The target was a bacterial DUF4160 domain-containing protein: MPKVSEFLGISVYVYYEDHPPPHFHVVYSGDEAVILIDHLRVTRGRLPPRVFGLVLEWAFQHRLELGEVWRQAQAFEPLTRIPPLE

The starting antibody Fv, numbered sequentially along each chain (H: for heavy, L: for light), was: VH: EVQLVQSGAEVKKPGESLKISCKGSGYFFSVAFIGWVRQMPGKGLEWMGDIDNEDDKTTYSEKFKVQVTISADKSISTAYLQWSSLKASDTAMYYCARIRILRLLSPSGPLKYWGQGTLVTVSS VL: DIVMTQTPLSLSVTPGQPASISCRSSQSLLDSKGDNLLHWYLQKPGQSPQLLIYKASTRASGVPDRFSGSGSGTDFTLKISRVEAEDVGVYYCSQTLQTPHTFGQGTKVEIK

Structure prediction before any mutation:
Amino acid sequence: MPKVSEFLGISVYVYYEDHPPPHFHVVYSGDEAVILIDHLRVTRGRLPPRVFGLVLEWAFQHRLELGEVWRQAQAFEPLTRIPPLE
Amino acid sequence: EVQLVQSGAEVKKPGESLKISCKGSGYFFSVAFIGWVRQMPGKGLEWMGDIDNEDDKTTYSEKFKVQVTISADKSISTAYLQWSSLKASDTAMYYCARIRILRLLSPSGPLKYWGQGTLVTVSS
Amino acid sequence: DIVMTQTPLSLSVTPGQPASISCRSSQSLLDSKGDNLLHWYLQKPGQSPQLLIYKASTRASGVPDRFSGSGSGTDFTLKISRVEAEDVGVYYCSQTLQTPHTFGQGTKVEIK
Repeated sequence: MPKVSEFLGISVYVYYEDHPPPHFHVVYSGDEAVILIDHLRVTRGRLPPRVFGLVLEWAFQHRLELGEVWRQAQAFEPLTRIPPLE
Repeated sequence: EVQLVQSGAEVKKPGESLKISCKGSGYFFSVAFIGWVRQMPGKGLEWMGDIDNEDDKTTYSEKFKVQVTISADKSISTAYLQWSSLKASDTAMYYCARIRILRLLSPSGPLKYWGQGTLVTVSS
Repeated sequence: DIVMTQTPLSLSVTPGQPASISCRSSQSLLDSKGDNLLHWYLQKPGQSPQLLIYKASTRASGVPDRFSGSGSGTDFTLKISRVEAEDVGVYYCSQTLQTPHTFGQGTKVEIK
């Protein structure tokens, strides 16, 4: 399972050949959510409010990198790691 | 971008009340810890206290605990620092700042995003 | 209360030369997870403080790599490898291990 980042016990994944629209998966302590890259909206699952806030902050910092990692995943390329929340 | 915008400078007399504000971003504000720092003219930085906006829990420096009230209104993304009766010794610059969370359960992190400061002048 | 003591309180530096600021705490700042909860700020003239270093040695985003932090427990150092004109201001260390959070008294850095 390709983990592309982690911070504060939060793990971020982007899967190969996943269906559009572009999204990423977040896992924290038994909770999981699917979040759209372009809208940063949860489409499936849930996260504790503070965890979701941290994920949003991270995603805003790395929006271009998230888009590139999604493209890599669709093209079956090695996924670039994204730096943790700063 | 995280931005904290503070209310404008205040000129007050001893005994008057005052509430200054610190406005942040919507959702980010609702889950933030906001700290308040005093800087007296020509002096260093003093931590006054902080608020966990998720549950409104406040922690105060004992020095400031009976002098000010820290509060927040999440519906308008705003934190407040409030005096019921100002003293001349309250003349200072007051900063709000958002804590960078190092631990999800406590505000033990540094102050990463700072407001521009609110100058409060209290004189007879 | 944890007392934070900075030395020197004032520092005059020739441009391009290194600078070093010491911060000592009255008790260890190491937390149960092995992090030193010691942070460094710069307040440039007329500006709000800005975070430079957190957890003793981690540079904040956007901070030039000429700034570095080191130390553990009670003794910490901020180093500027080559001081530039924009580095002028007052540098503060701070601890967040326990309440009240406390700051050092500040070190004023000037260009000579």

All structures and outcomes here were predicted by computation, and none was checked by experiment.

With H:I101V + H:L104M in place, the target was predicted to be engaged about as well as by the starting design, which remained the parent. In the parent's CDR-H3, H:I101 lay against target R50, and H:L104 against target Y28, R50 and L54. Both substitutions kept hydrophobic character, which may explain the tolerance, but the mutant could not be placed reliably on the target.

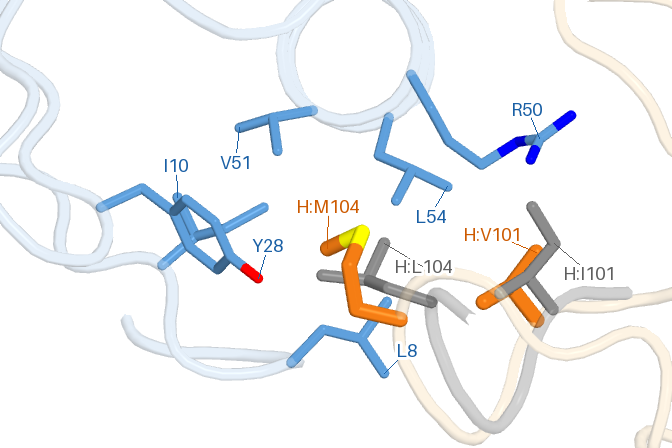
H:I101V + H:L104M near target Y28, R50 and L54, with old side chains gray, new ones orange and target residues blue. Here and below, any dashes link polar atoms that lie close in one sampled model; only those that persist from model to model count as bonds in the text.

Introducing H:L102I + H:L105E improved predicted binding, and this mutant became the parent. In CDR-H3, H:I102 only grazed target L8, as the leucine had, and neither H:L105 nor H:E105 made a lasting contact. Neighbouring H:I101 gained packing against target L54, so the benefit may have come indirectly, through a shift in the loop.

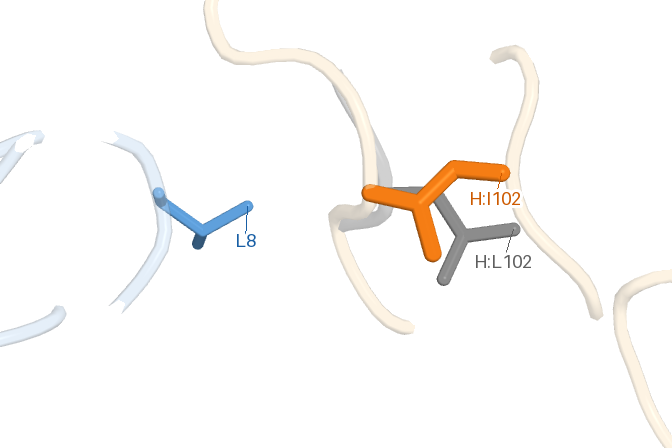
H:L102I beside target L8.

Once H:V31E + H:E54F was made, the modelled interaction was severely undermined. H:V31 in CDR-H1 had rested against target P49 and R50, with a backbone hydrogen bond to the arginine, while H:E54 in CDR-H2 had formed a salt bridge with it. The mutant had no trustworthy pose. A charge in a packed site or an oversized ring could each have been responsible.

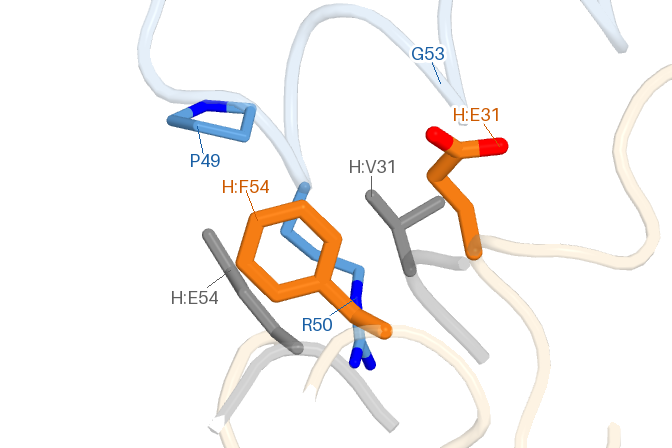
H:V31E + H:E54F near target P49, R50 and G53.

H:Y27I + H:R100P seemed to hurt predicted binding badly. H:Y27 in CDR-H1 had covered target F52, G53 and L56 and hydrogen-bonded to the backbone of target P49. H:R100 in CDR-H3 had bonded to the backbone of target L85. Neither new side chain can donate such a bond, and proline might also have distorted the loop, but the mutant's placement was too uncertain to tell.

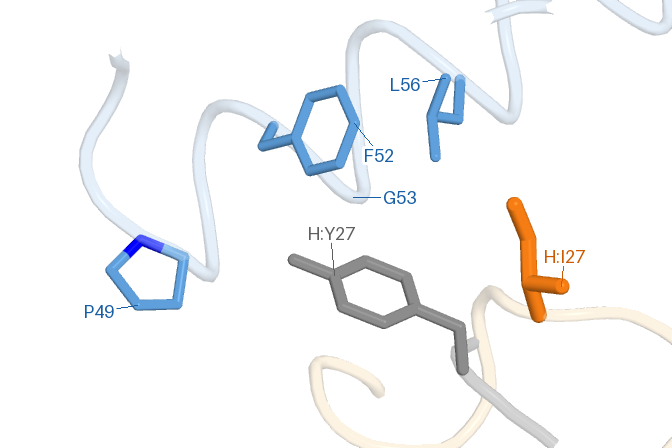
H:Y27I near target P49, F52, G53 and L56.

By the model's reckoning, the H:F33G mutant was a far weaker binder than the parent. H:F33 in CDR-H1 had packed against target R50, and an aromatic ring suits arginine's flat, positively charged end. No dependable pose emerged, but this lone substitution showed that the position mattered, probably for its packing and perhaps also because glycine loosened the loop.

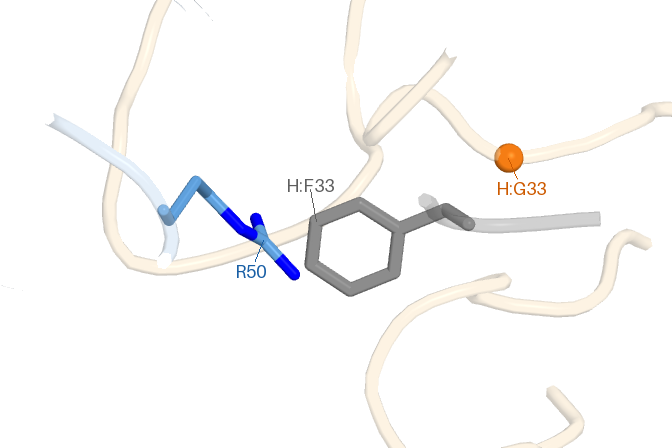
H:F33G beside target R50.

With H:R100H in place, the target was engaged about as well as by the parent in the prediction, and the parent was kept. The hydrogen bond to the backbone of target L85 disappeared, and histidine merely brushed target E86. H:K112 gained a hydrogen bond to that glutamate's backbone, possibly compensating.

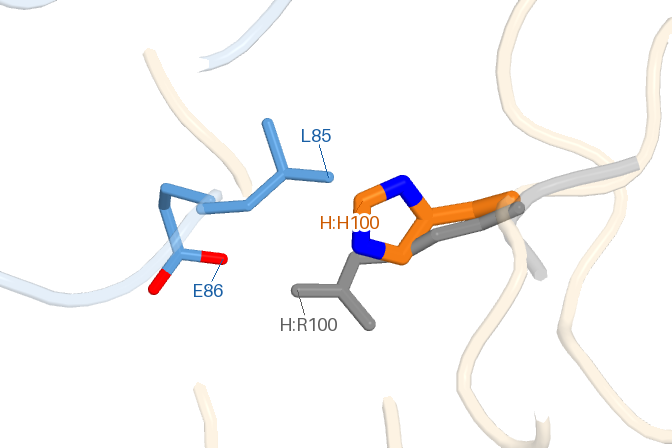
H:R100H near target L85 and E86.

Introducing H:F28H + H:D52Y brought a steep decline in computed binding. H:F28 in CDR-H1 had lain across target L56, E57 and F60 on a helix, and H:D52 in CDR-H2 had formed a salt bridge with target R50. Losing either hydrophobic surface or the negative charge could explain the decline, though the new contacts could not be established.

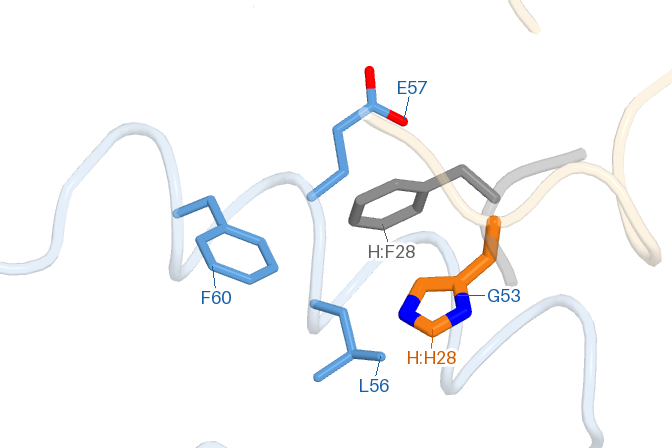
H:F28H, laid onto the parent's pose, near target L56, E57 and F60.

Once H:I101T + H:L104Y was made, the predicted interaction was greatly weakened. H:I101 had contacted target R50 and L54, while H:L104 had nestled among target Y28, V51 and L54. This largely nonpolar patch may have been a poor match for a small polar threonine or a bulky tyrosine, although no reliable pose was available to confirm it.

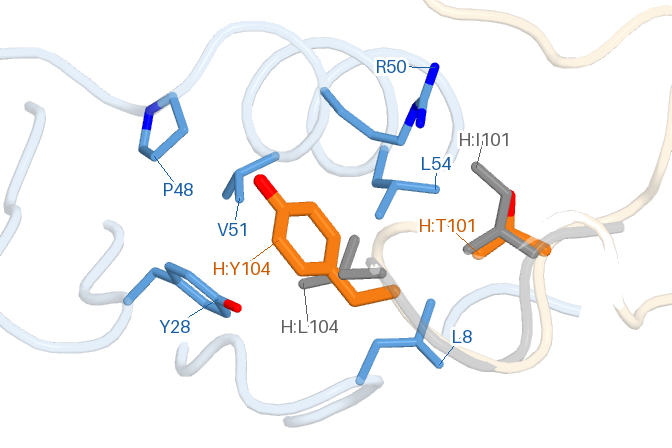
H:I101T + H:L104Y near target Y28, R50, V51 and L54.

H:E54A + L:N36S appeared to hurt modelled binding. H:A54 packed against target P49 and R50 in place of the glutamate's salt bridge, and H:D55 formed a new bridge to that arginine. H:V31 gained target G53, while H:Y27 left target P49, F52 and G53 and reached F60. Neither L:N36 nor L:S36 in CDR-L1 held a stable contact, making the heavy-chain substitution the likelier cause.

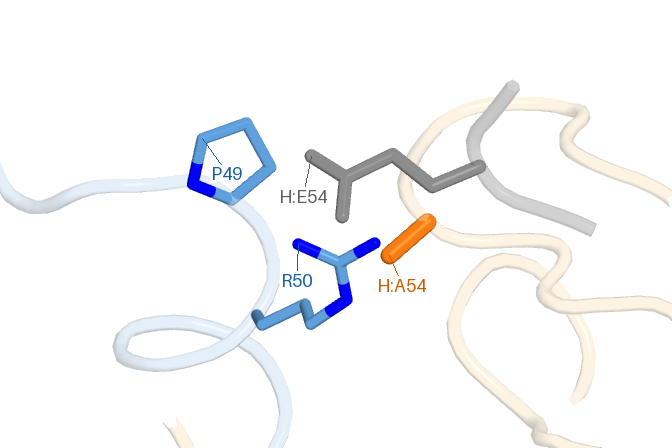
H:E54A near target P49 and R50.

By the model's reckoning, the H:A32H mutant was a stronger binder than the parent, and it was carried forward. H:A32 in CDR-H1 had scarcely reached target R50, whereas histidine packed against target E57 and hydrogen-bonded to it. H:F28 also gained a backbone hydrogen bond to that glutamate, and H:V31 and H:E54 added packing. These gains apparently outweighed H:Y27 losing its hold on target P49, F52 and G53.

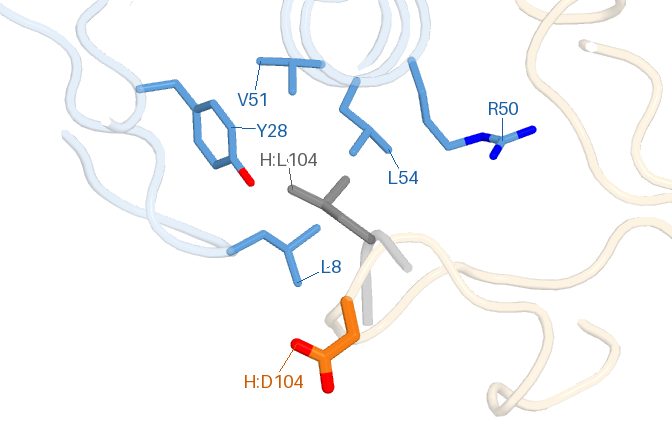
H:L104D, laid onto the parent's pose, near target Y28, V51 and L54.



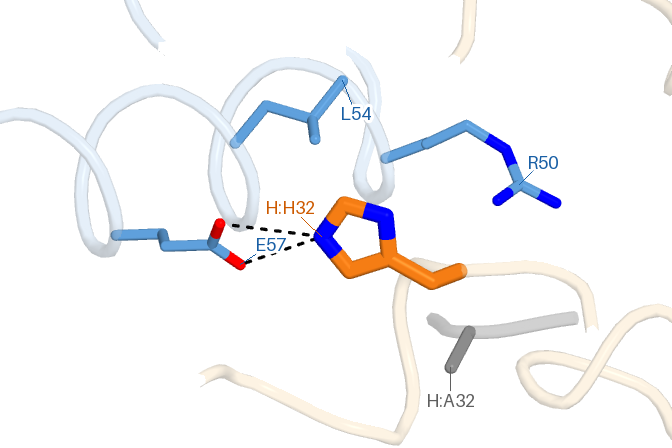
H:A32H near target R50, L54 and E57.

Just before that substitution, on the parent that still carried H:A32, H:R100Y + H:L104D had been tried, and it was predicted to bind far more weakly. H:R100 had bonded to the backbone of target L85, and H:L104 had sat against target Y28, V51 and L54. The mutant's pose was uncertain, but burying a charge in that nonpolar patch would probably have been costly.

Introducing H:F28H + H:R100G into the parent carrying H:H32 caused a large drop in predicted binding. H:H28 still packed against target L56 and E57 and added G53, but the backbone hydrogen bond to target E57 was gone. Glycine gave up the salt bridge that H:R100 made with target E86 in this parent. New contacts from H:V31, H:L104 and H:K112 evidently fell short of compensating. Both mutants containing H:F28H fared badly, though it was never tested alone.

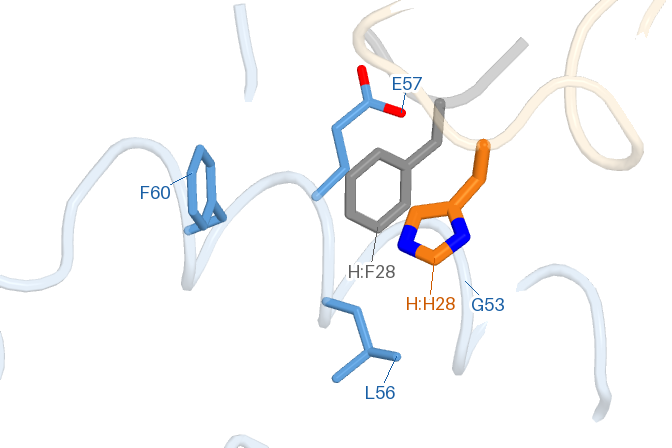
H:F28H near target G53, L56, E57 and F60.

Once H:F33D + H:I101Q was made, the computed interaction was heavily undermined. H:D33 replaced the ring's packing against target R50 with a salt bridge. H:I101 had packed against target L8 and L54, but glutamine only skimmed target L8 and R50. The new charge pair, even with extra packing from H:V31 and H:L104, seemed unable to repay the loss of the hydrophobic side chains.

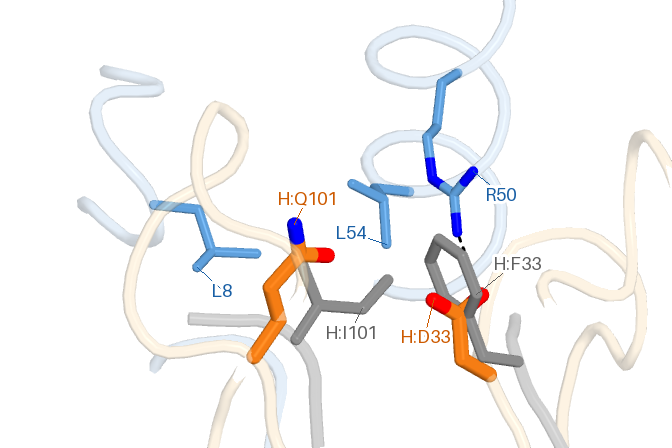
H:F33D + H:I101Q near target L8, R50 and L54.

H:E54L + H:R100K seemed to help predicted binding greatly, and this mutant became the parent. H:L54 surrendered the salt bridge to target R50 but packed against both P49 and R50. H:K100 lost the bridge to target E86 and only just reached it. Leucine may have covered the proline and the arginine's nonpolar stem better than alanine, without phenylalanine's bulk. Each of those substitutions came with a partner, however, so the credit could not be assigned.

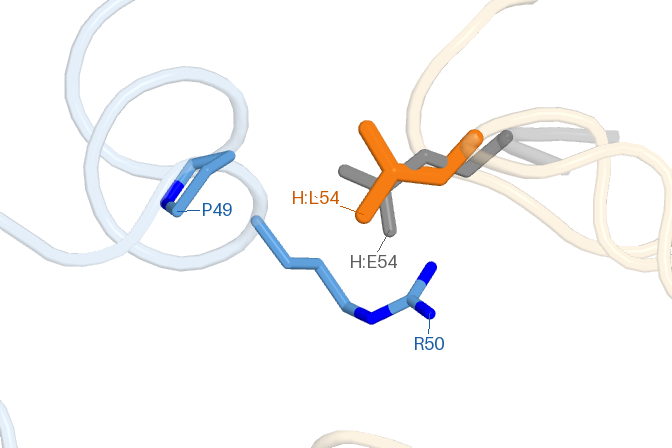
H:E54L near target P49 and R50.

By the model's reckoning, the H:F33P + H:I102L mutant was a weaker binder than the parent. Proline kept little of the ring's contact with target R50, while H:L102 stayed at the fringe of target L8, like the isoleucine. H:I101 lost its packing against target L8 and L54, although H:L104 gained target I10 and H:P107 gained target R50. The result fitted the earlier costs of replacing H:F33.

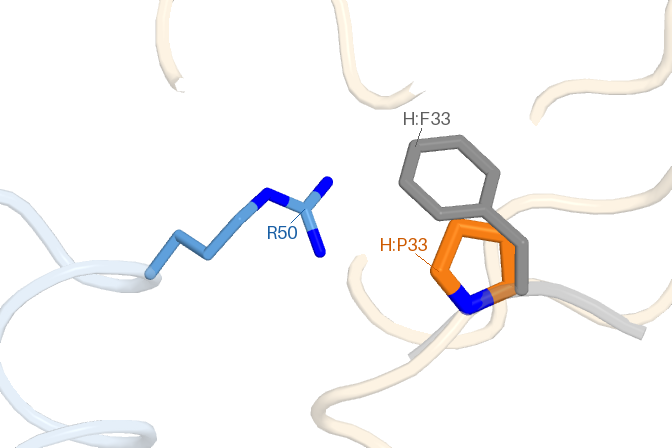
H:F33P beside target R50.

The best design, predicted to bind far better than the start, carried H:A32H + H:E54L + H:R100K + H:L102I + H:L105E: VH: EVQLVQSGAEVKKPGESLKISCKGSGYFFSVHFIGWVRQMPGKGLEWMGDIDNLDDKTTYSEKFKVQVTISADKSISTAYLQWSSLKASDTAMYYCARIKIIRLESPSGPLKYWGQGTLVTVSS VL: DIVMTQTPLSLSVTPGQPASISCRSSQSLLDSKGDNLLHWYLQKPGQSPQLLIYKASTRASGVPDRFSGSGSGTDFTLKISRVEAEDVGVYYCSQTLQTPHTFGQGTKVEIK

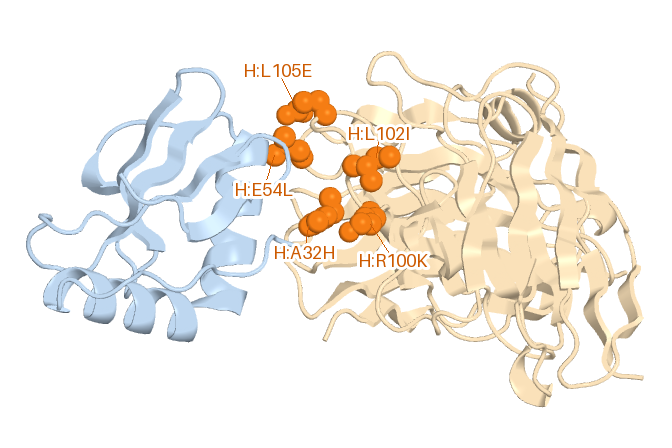
The final complex, with the target pale blue, the binder pale orange and side chains that differ from the start as orange spheres.

The predictions favored a binder that surrounded target R50 with both packing and charge. That meant an aromatic ring at H:F33, aliphatic side chains at H:V31 and H:L54, a backbone hydrogen bond from H:V31, and acids at H:D52 and H:E105, the latter forming a salt bridge in the final complex despite making no lasting contact at first. Further along the helix, they favored hydrophobic H:F28 against target L56 and E57, with H:H32 as a hydrogen-bond partner for that glutamate. The patch around target L8, Y28 and L54 suited medium-sized hydrophobic residues such as H:I101 and H:L104, while the contacts of H:R100 with the target's tail appeared dispensable.

The predictions argued most directly against removing the H:F33 ring. On the weaker evidence of paired substitutions, they also disfavored polar or charged replacements for H:F28, H:V31, H:I101 and H:L104, and bulky aromatics in place of H:D52 or H:L54.